The binder covered a surface made mostly of β-strands and their bordering loops on a bacterial glyoxalase/fosfomycin resistance/dioxygenase domain-containing protein. It was an 83-residue minibinder whose first helix lay along the strands, with helices 2 and 3 touching the edges of the site.

Target: MELGQFSVSLTVKDIAKSKAFYETLGFNAHPECGSIADKWLILQKDTTVIGLFEGMFESNILTFNPTDVRAIEKHLQDNGIAIDSPTKGDAGPTHCVLKDPDGNSIMFDQF

Starting binder: SKERRRLVQLLLLSMRKFYYDVVKEEGDDEELAELLEEAIDFLEKALIEMYKDNPDEEKIEEYLKKAFKVVKKIVKRVKERNQ

Modelled complex:
């Protein structure tokens, strides 16, 4: 079962400080995708993508971009795992949202 | 490019999660919910265009500019709520 490409959206207290921190690790901000003033940024190093968001949500989001989110959803449901926001429709782009046992948000988005 | 598409998908995902929290868990900020719906709509339109065999870069840029403008309104609304 393929989960798709992973990324993470982090809630941050001070986006300028967080940006500077990840830049010391070799991440670069995409100049057309947000700013410190906009309170959101997307950083990338090689294949690793991290989103920084100040003040929009309280928990970090583990994100996956699968080719078949409905199969993942069915597998989770078959194993007794609750889905907070289910997929919609029988085919085409959709997403689902759930929480892991520690309350971290997980989102699978098929586009 | 594939990199820009992935970045826009991450933003879209994050706005969808924020929208879910506003509608399902808080349920009392209709203005913020409407702004999120608008931002999500423009981001989705940009991604639909990006996935076409012959993407129209001018349409993509227009949708992204509109989406980012709405995200600025979202940020402003969030700051007003926290005051």
């Amino acid at each position: 079962m393929e989960l798709g490409q992973f990324s993470v959206s982090l809630t941050v207290k001070d986006i300028a400080k967080s940006k500077a921190f990840y830049e010391t690790l070799g991440f670069n901000a995409h100049p057309e995708c947000g700013s410190i003033a906009d309170k959101w940024l997307i950083l990338q190093k090689d294949t690793t993508v991290i989103g920084l968001f100040e003040g929009m949500f309280e928990s970090n989001i583990l994100t996956f971009n699968p080719t078949d989110v409905r199969a993942i959803e069915k597998h989770l449901q078959d194993n007794g795992i609750a889905i907070d926001s289910p997929t919609k429709g029988d085919a085409g782009p959709t997403h689902c949202v759930l929480k892991d046992p520690d309350g971290n948000s997980i989102m699978f988005d098929q586009f | 490019s594939k990199e820009r598409r992935r970045l826009v998908q991450l933003l879209l995902l994050s706005m969808r999660k924020f929208y879910y929290d506003v509608v399902k868990e808080e349920g009392d900020d209709e203005e913020l919910a409407e702004l999120l719906e608008e931002a999500i709509d423009f981001l989705e339109k940009a991604l639909i265009e990006m996935y076409k065999d012959n993407p129209d870069e001018e349409k993509i840029e227009e949708y992204l500019k509109k989406a980012f403008k709405v995200v600025k309104k979202i940020v402003k609304r969030v700051k007003e709520r926290n005051q």

All structures and binding outcomes here came from computation, not experiment. Substitutions always refer to the binder, and each variant was built on the running best.

## Variant 1: Q9R

Binder Q9, on helix 1, only grazed target N65 and F111. The Q9R variant was predicted to be a better binder than the start and became the running best. The arginine packed against N65 and formed both a salt bridge and a backbone hydrogen bond with target D109. Its length and positive charge probably suited that acidic spot.

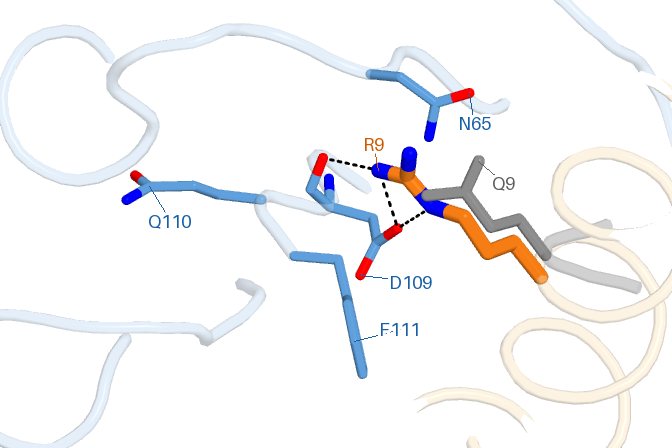
Q9R near target N65, D109 and F111, with the old side chain gray, the new one orange and target residues blue. These views use one predicted model apiece and draw its polar contacts as dashes; a bond that most other predictions lack is treated as absent in the text.

## Variant 2: L10S

Binder L10 rested on the target's strands at S7 and T63. L10S gave a far worse predicted binder. No reliable pose emerged, but a small polar serine would plausibly leave bare the surface that leucine had covered.

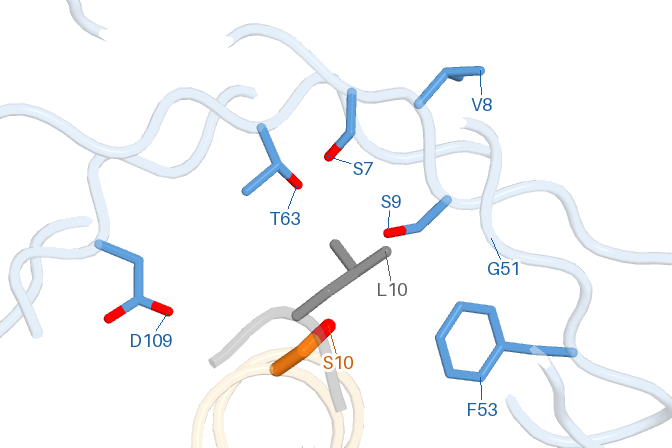
L10S with target S7, V8, S9 and T63.

## Variant 3: Y20R+Y51V

Binder Y20 lay against target S85, and Y51, on helix 2, against target F111. Modelled binding of this variant was weaker than that of the running best. R20 only brushed target S85 and V97, while V51 made no lasting contact. Lost aromatic packing was a likely cause, though neither substitution was tested alone.

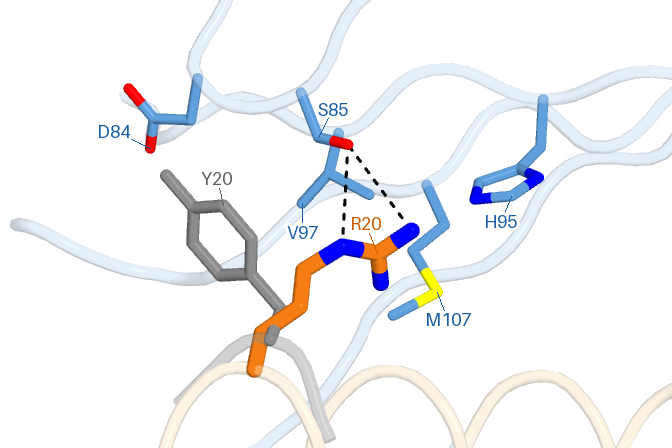
Y20R with target D84, S85 and V97.

## Variant 4: L10M

This substitution replaced the same leucine over target S7 and T63. For L10M, the computed verdict was strongly unfavorable. Methionine lay against target I42 and V49 instead, and binder R6, R9 and R16 each lost a hydrogen bond. Together with the serine result, this suggested that the site needed leucine's branched shape as well as its hydrophobicity.

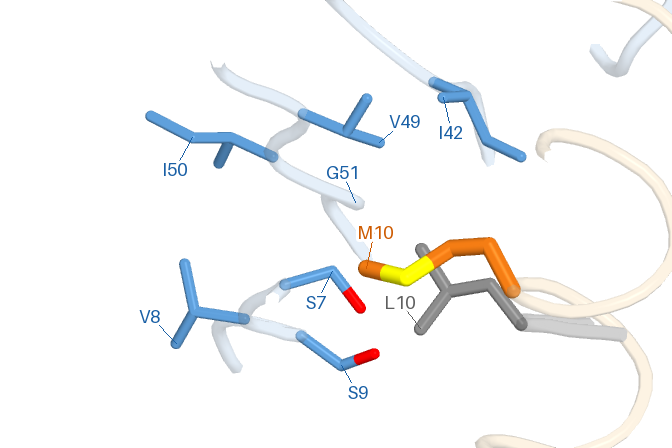
L10M with target S7, I42 and V49.

## Variant 5: R9E

Binder R9 touched target N65 and paired with D109. Against this target, R9E was predicted to be unfavorable. Glutamate merely skimmed target N65 and F111, and both of the arginine's bonds to D109 disappeared. Repulsion between the acids may have added to the loss, consistent with arginine also beating neutral glutamine.

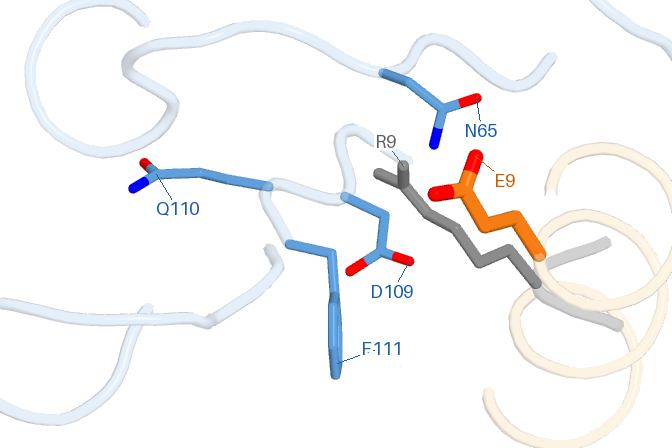
R9E with target N65, D109 and F111.

## Variant 6: R6V+M15W

Binder R6 hydrogen-bonded to target Q5, S7 and the backbone of F6 and T47, and leaned on Q5 and V49. Binder M15 touched target F53. The variant's expected affinity sank far below the running best, and it could not be placed with confidence. Valine cannot supply arginine's side-chain hydrogen bonds, and tryptophan may have been too bulky; either could have been responsible.

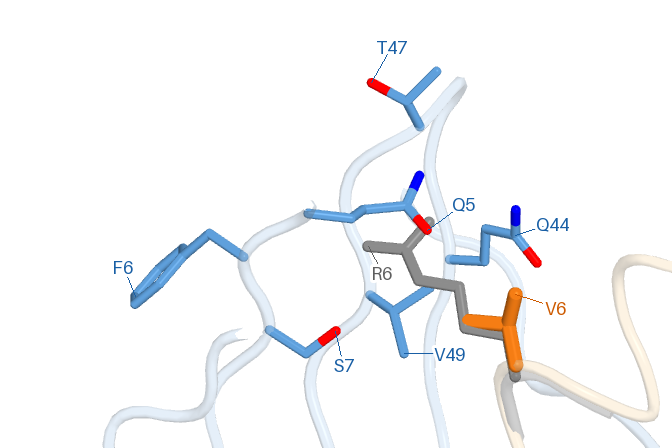
R6V, laid onto the earlier design's pose, with target Q5, F6, S7, T47 and V49.

## Variant 7: L7A

Binder L7 sat against target H30, C33, I42 and V49. The L7A variant was modelled as a better binder than the running best and was carried forward with Q9R. Alanine kept all those contacts except V49. Binder R4 gained packing and a backbone hydrogen bond with target H30, and binder L10 reached target V8, although a few contacts elsewhere lapsed. The smaller side chain probably let the helix settle more comfortably.

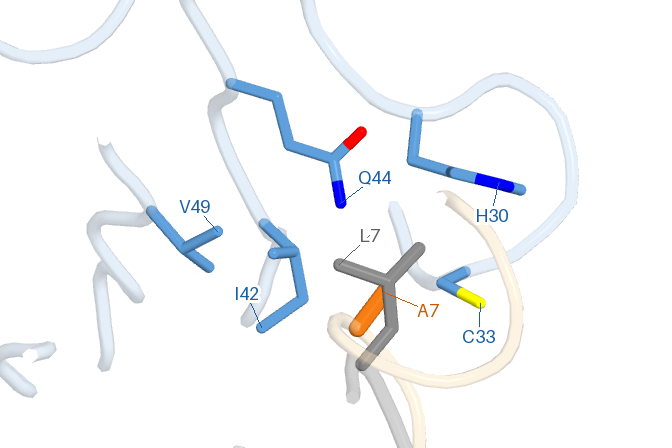
L7A with target H30, C33, I42 and V49.

## Variant 8: A7F+V78L

Binder A7 nestled against target H30, C33 and I42, while V78, on helix 3, hardly reached target G55 and M56. A7F+V78L made a far worse predicted binder, with no trustworthy pose. Crowding by phenylalanine would fit the earlier gain from shrinking position 7, but V78L could have contributed.

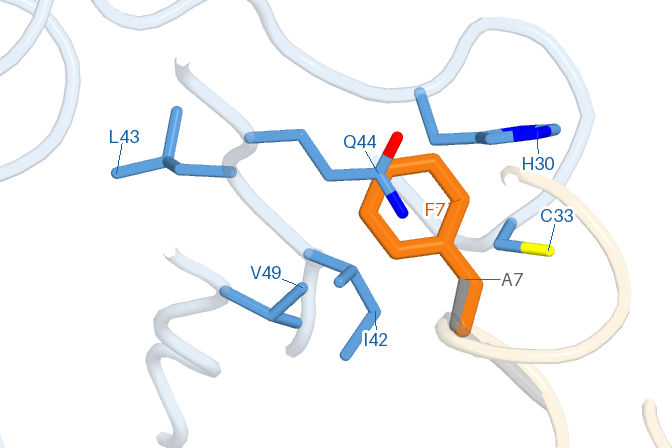
A7F, laid onto the earlier design's pose, with target H30, C33 and I42.

## Variant 9: Y20E+Y51P

In the running best, binder Y20 touched target D84 and S85 and hydrogen-bonded to the D84 backbone; binder Y51 met target F111. Predicted binding was weaker with these substitutions. Neither new residue held a steady contact. Beyond the missing rings, glutamate near acidic D84 or a proline disturbing helix 2 might have hurt.

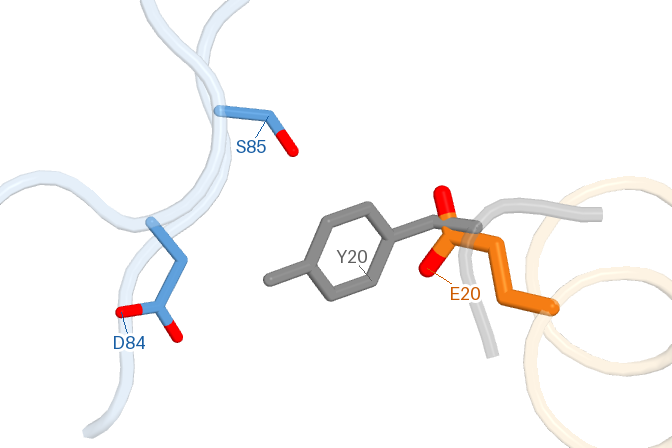
Y20E with target D84 and S85.

## Variant 10: S14N+V78I

Binder S14 hydrogen-bonded to target S9 and tucked against F53 and F57, whereas binder V78 only skirted target G55 and M56. The computed verdict on this pair was strongly unfavorable. No dependable pose was found. Asparagine may have been too large beside the two rings, though its effect could not be separated from that of V78I.

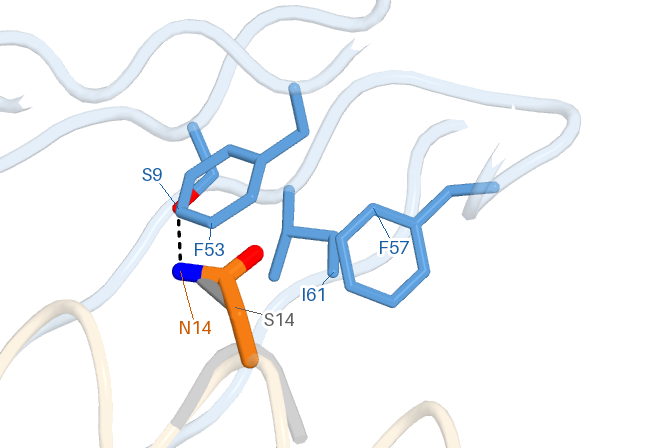
S14N with target S9, F53 and F57.

## Variant 11: R16K+K17H

Binder R16 contacted target H95 and M107 and formed a salt bridge with D109. Binder K17 lay along target I61, V97 and S105, hydrogen-bonding to the last. The prediction for R16K+K17H was unfavorable. K16 retained only H95, and H17 touched target F57 and I61. The shorter side chains probably could not reach their polar partners, but each one's share of the loss was unresolved.

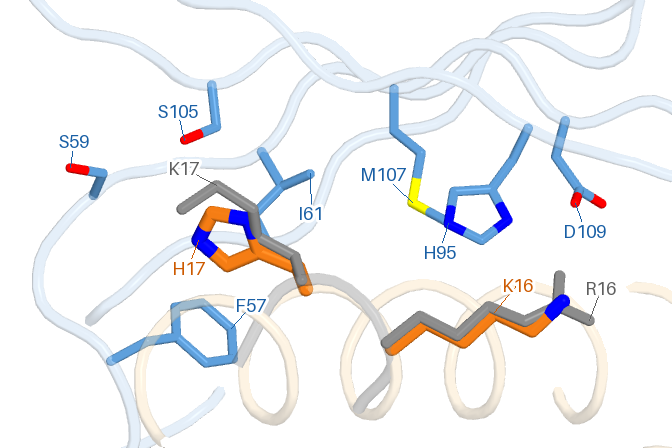
R16K+K17H with target F57, I61, H95, S105 and D109.

## Variant 12: S14T

Binder S14, bonded to target S9 beside F53 and F57, was now changed alone. The S14T variant's expected affinity stayed about level with the running best, and serine was retained. Threonine preserved the hydrogen bond and both aromatic contacts while adding packing against S9, suggesting that either small hydroxyl side chain fitted.

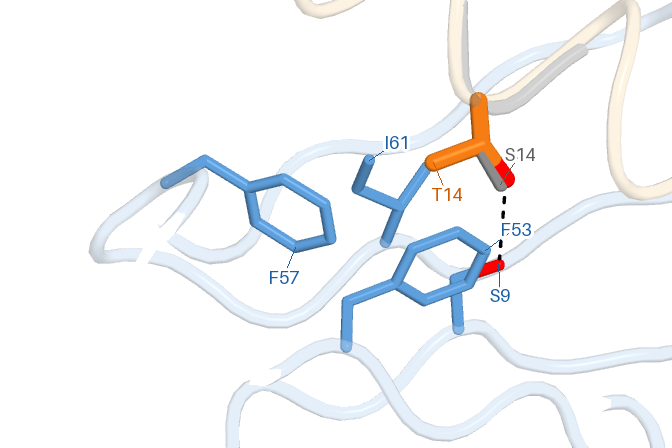
S14T with target S9, F53 and F57.

## Variant 13: R16L

Binder R16 again started out against target H95, M107 and D109. The R16L variant was predicted to be about as good a binder as the running best and was not adopted. Leucine made no persistent contact, and the binder took a different pose. The tie therefore said little about the salt bridge's value in the original arrangement.

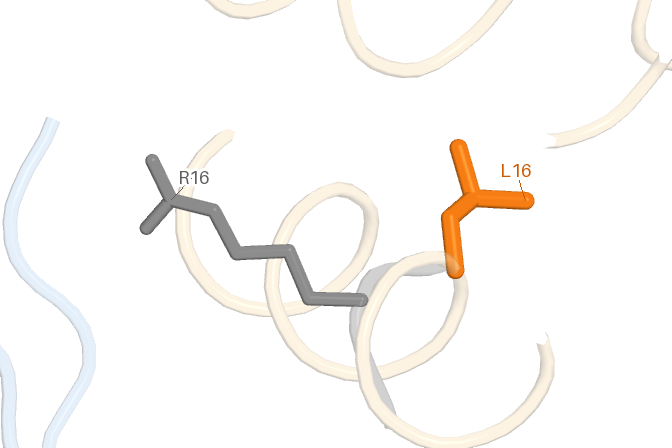
R16L, with the old binder laid onto the new pose.

## Variant 14: I48R

Binder I48, on helix 2, leaned on target F111. I48R brought essentially no change in modelled binding, so isoleucine stayed. Arginine also contacted F111, its aliphatic stem presumably standing in for the old side chain.

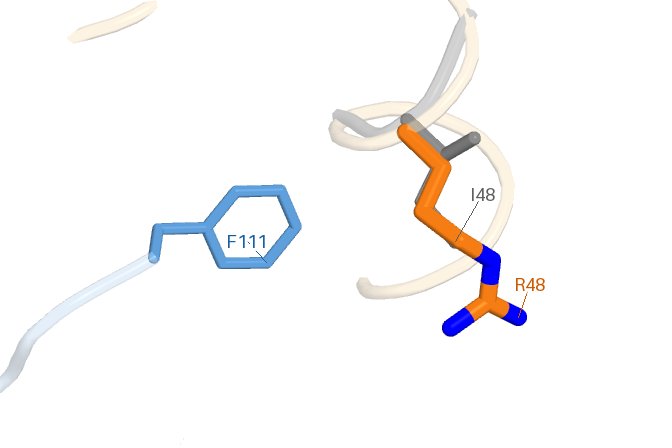
I48R with target F111.

## Variant 15: E44I

Binder E44, also on helix 2, had only glancing contact with target F111. Computed binding of the E44I variant was weaker than that of the running best. Isoleucine engaged F111 no better. Elsewhere, binder R4 lost its hold on target H30, while binder K72 gained a salt bridge to target D38. The local contacts did not explain the decline.

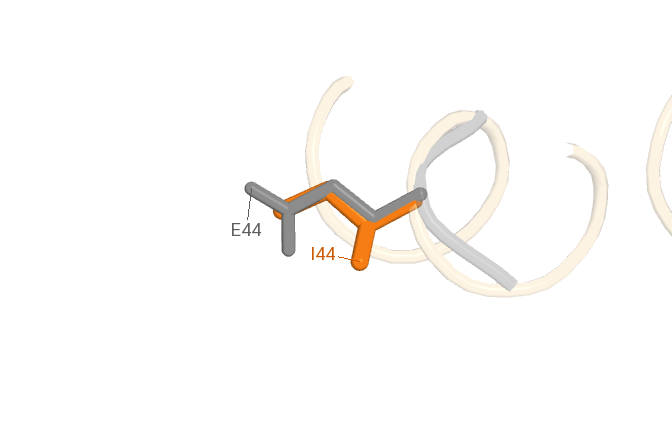
Close-up of E44I on the binder.

## Variant 16: L13N+E61K

Binder L13 covered target T63, M107 and D109, while E61, on helix 3, had no stable target contact. The predicted verdict on L13N+E61K was favorable, and both substitutions were kept. Asparagine preserved all three contacts and added a hydrogen bond to D109, although binder L10 and R16 lost some packing. K61 still made no steady contact. A polar partner for D109 was a plausible explanation, but the charge reversal at 61 could also have helped.

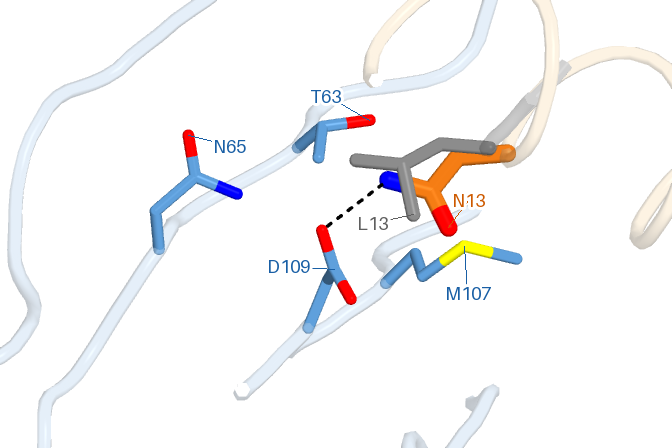
L13N with target T63, N65, M107 and D109.

## What the predictions favored

The best design overall carried L7A+Q9R+L13N+E61K and was predicted to bind far better than the start, with a confidently modelled interface.

Final binder: SKERRRAVRLLLNSMRKFYYDVVKEEGDDEELAELLEEAIDFLEKALIEMYKDNPDEEKIKEYLKKAFKVVKKIVKRVKERNQ

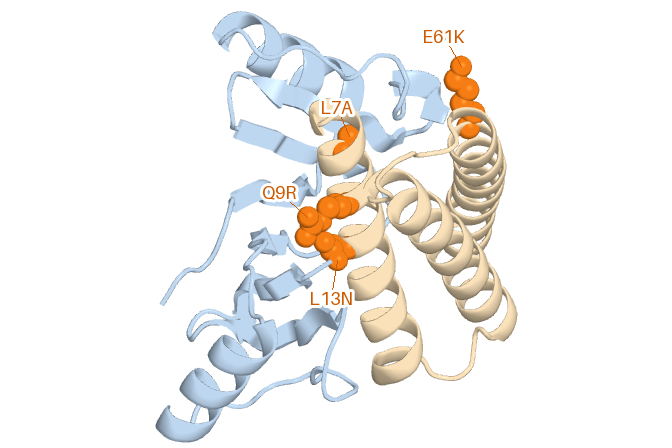
The final complex, with the target pale blue, the binder pale orange and side chains that differ from the start as orange spheres.

Helix 1 carried most of the interface. The predictions favored a small residue at binder position 7 against target H30, C33 and I42, leucine at 10 over the strands, and serine or threonine at 14 to bond with target S9. Around target D109 they favored positive charge and hydrogen-bond donors: most clearly binder R9, with N13 supported only in combination with E61K.

The best model also retained long basic side chains at binder positions 6, 16 and 17 and tyrosines at 20 and 51, though the evidence for these came from paired substitutions, and leucine at 16 tied in another pose. Position 48 tolerated arginine. Binder L11, F18, F68 and V71 provided hydrophobic packing around target W40, F53 and F57 but were never varied.

The predictions argued against serine or methionine at binder position 10, an acid at 9 and isoleucine at 44. More tentatively, they disfavored a bulky ring at 7 or 15, asparagine at 14, shorter side chains at 6 or 17, and removing both tyrosines.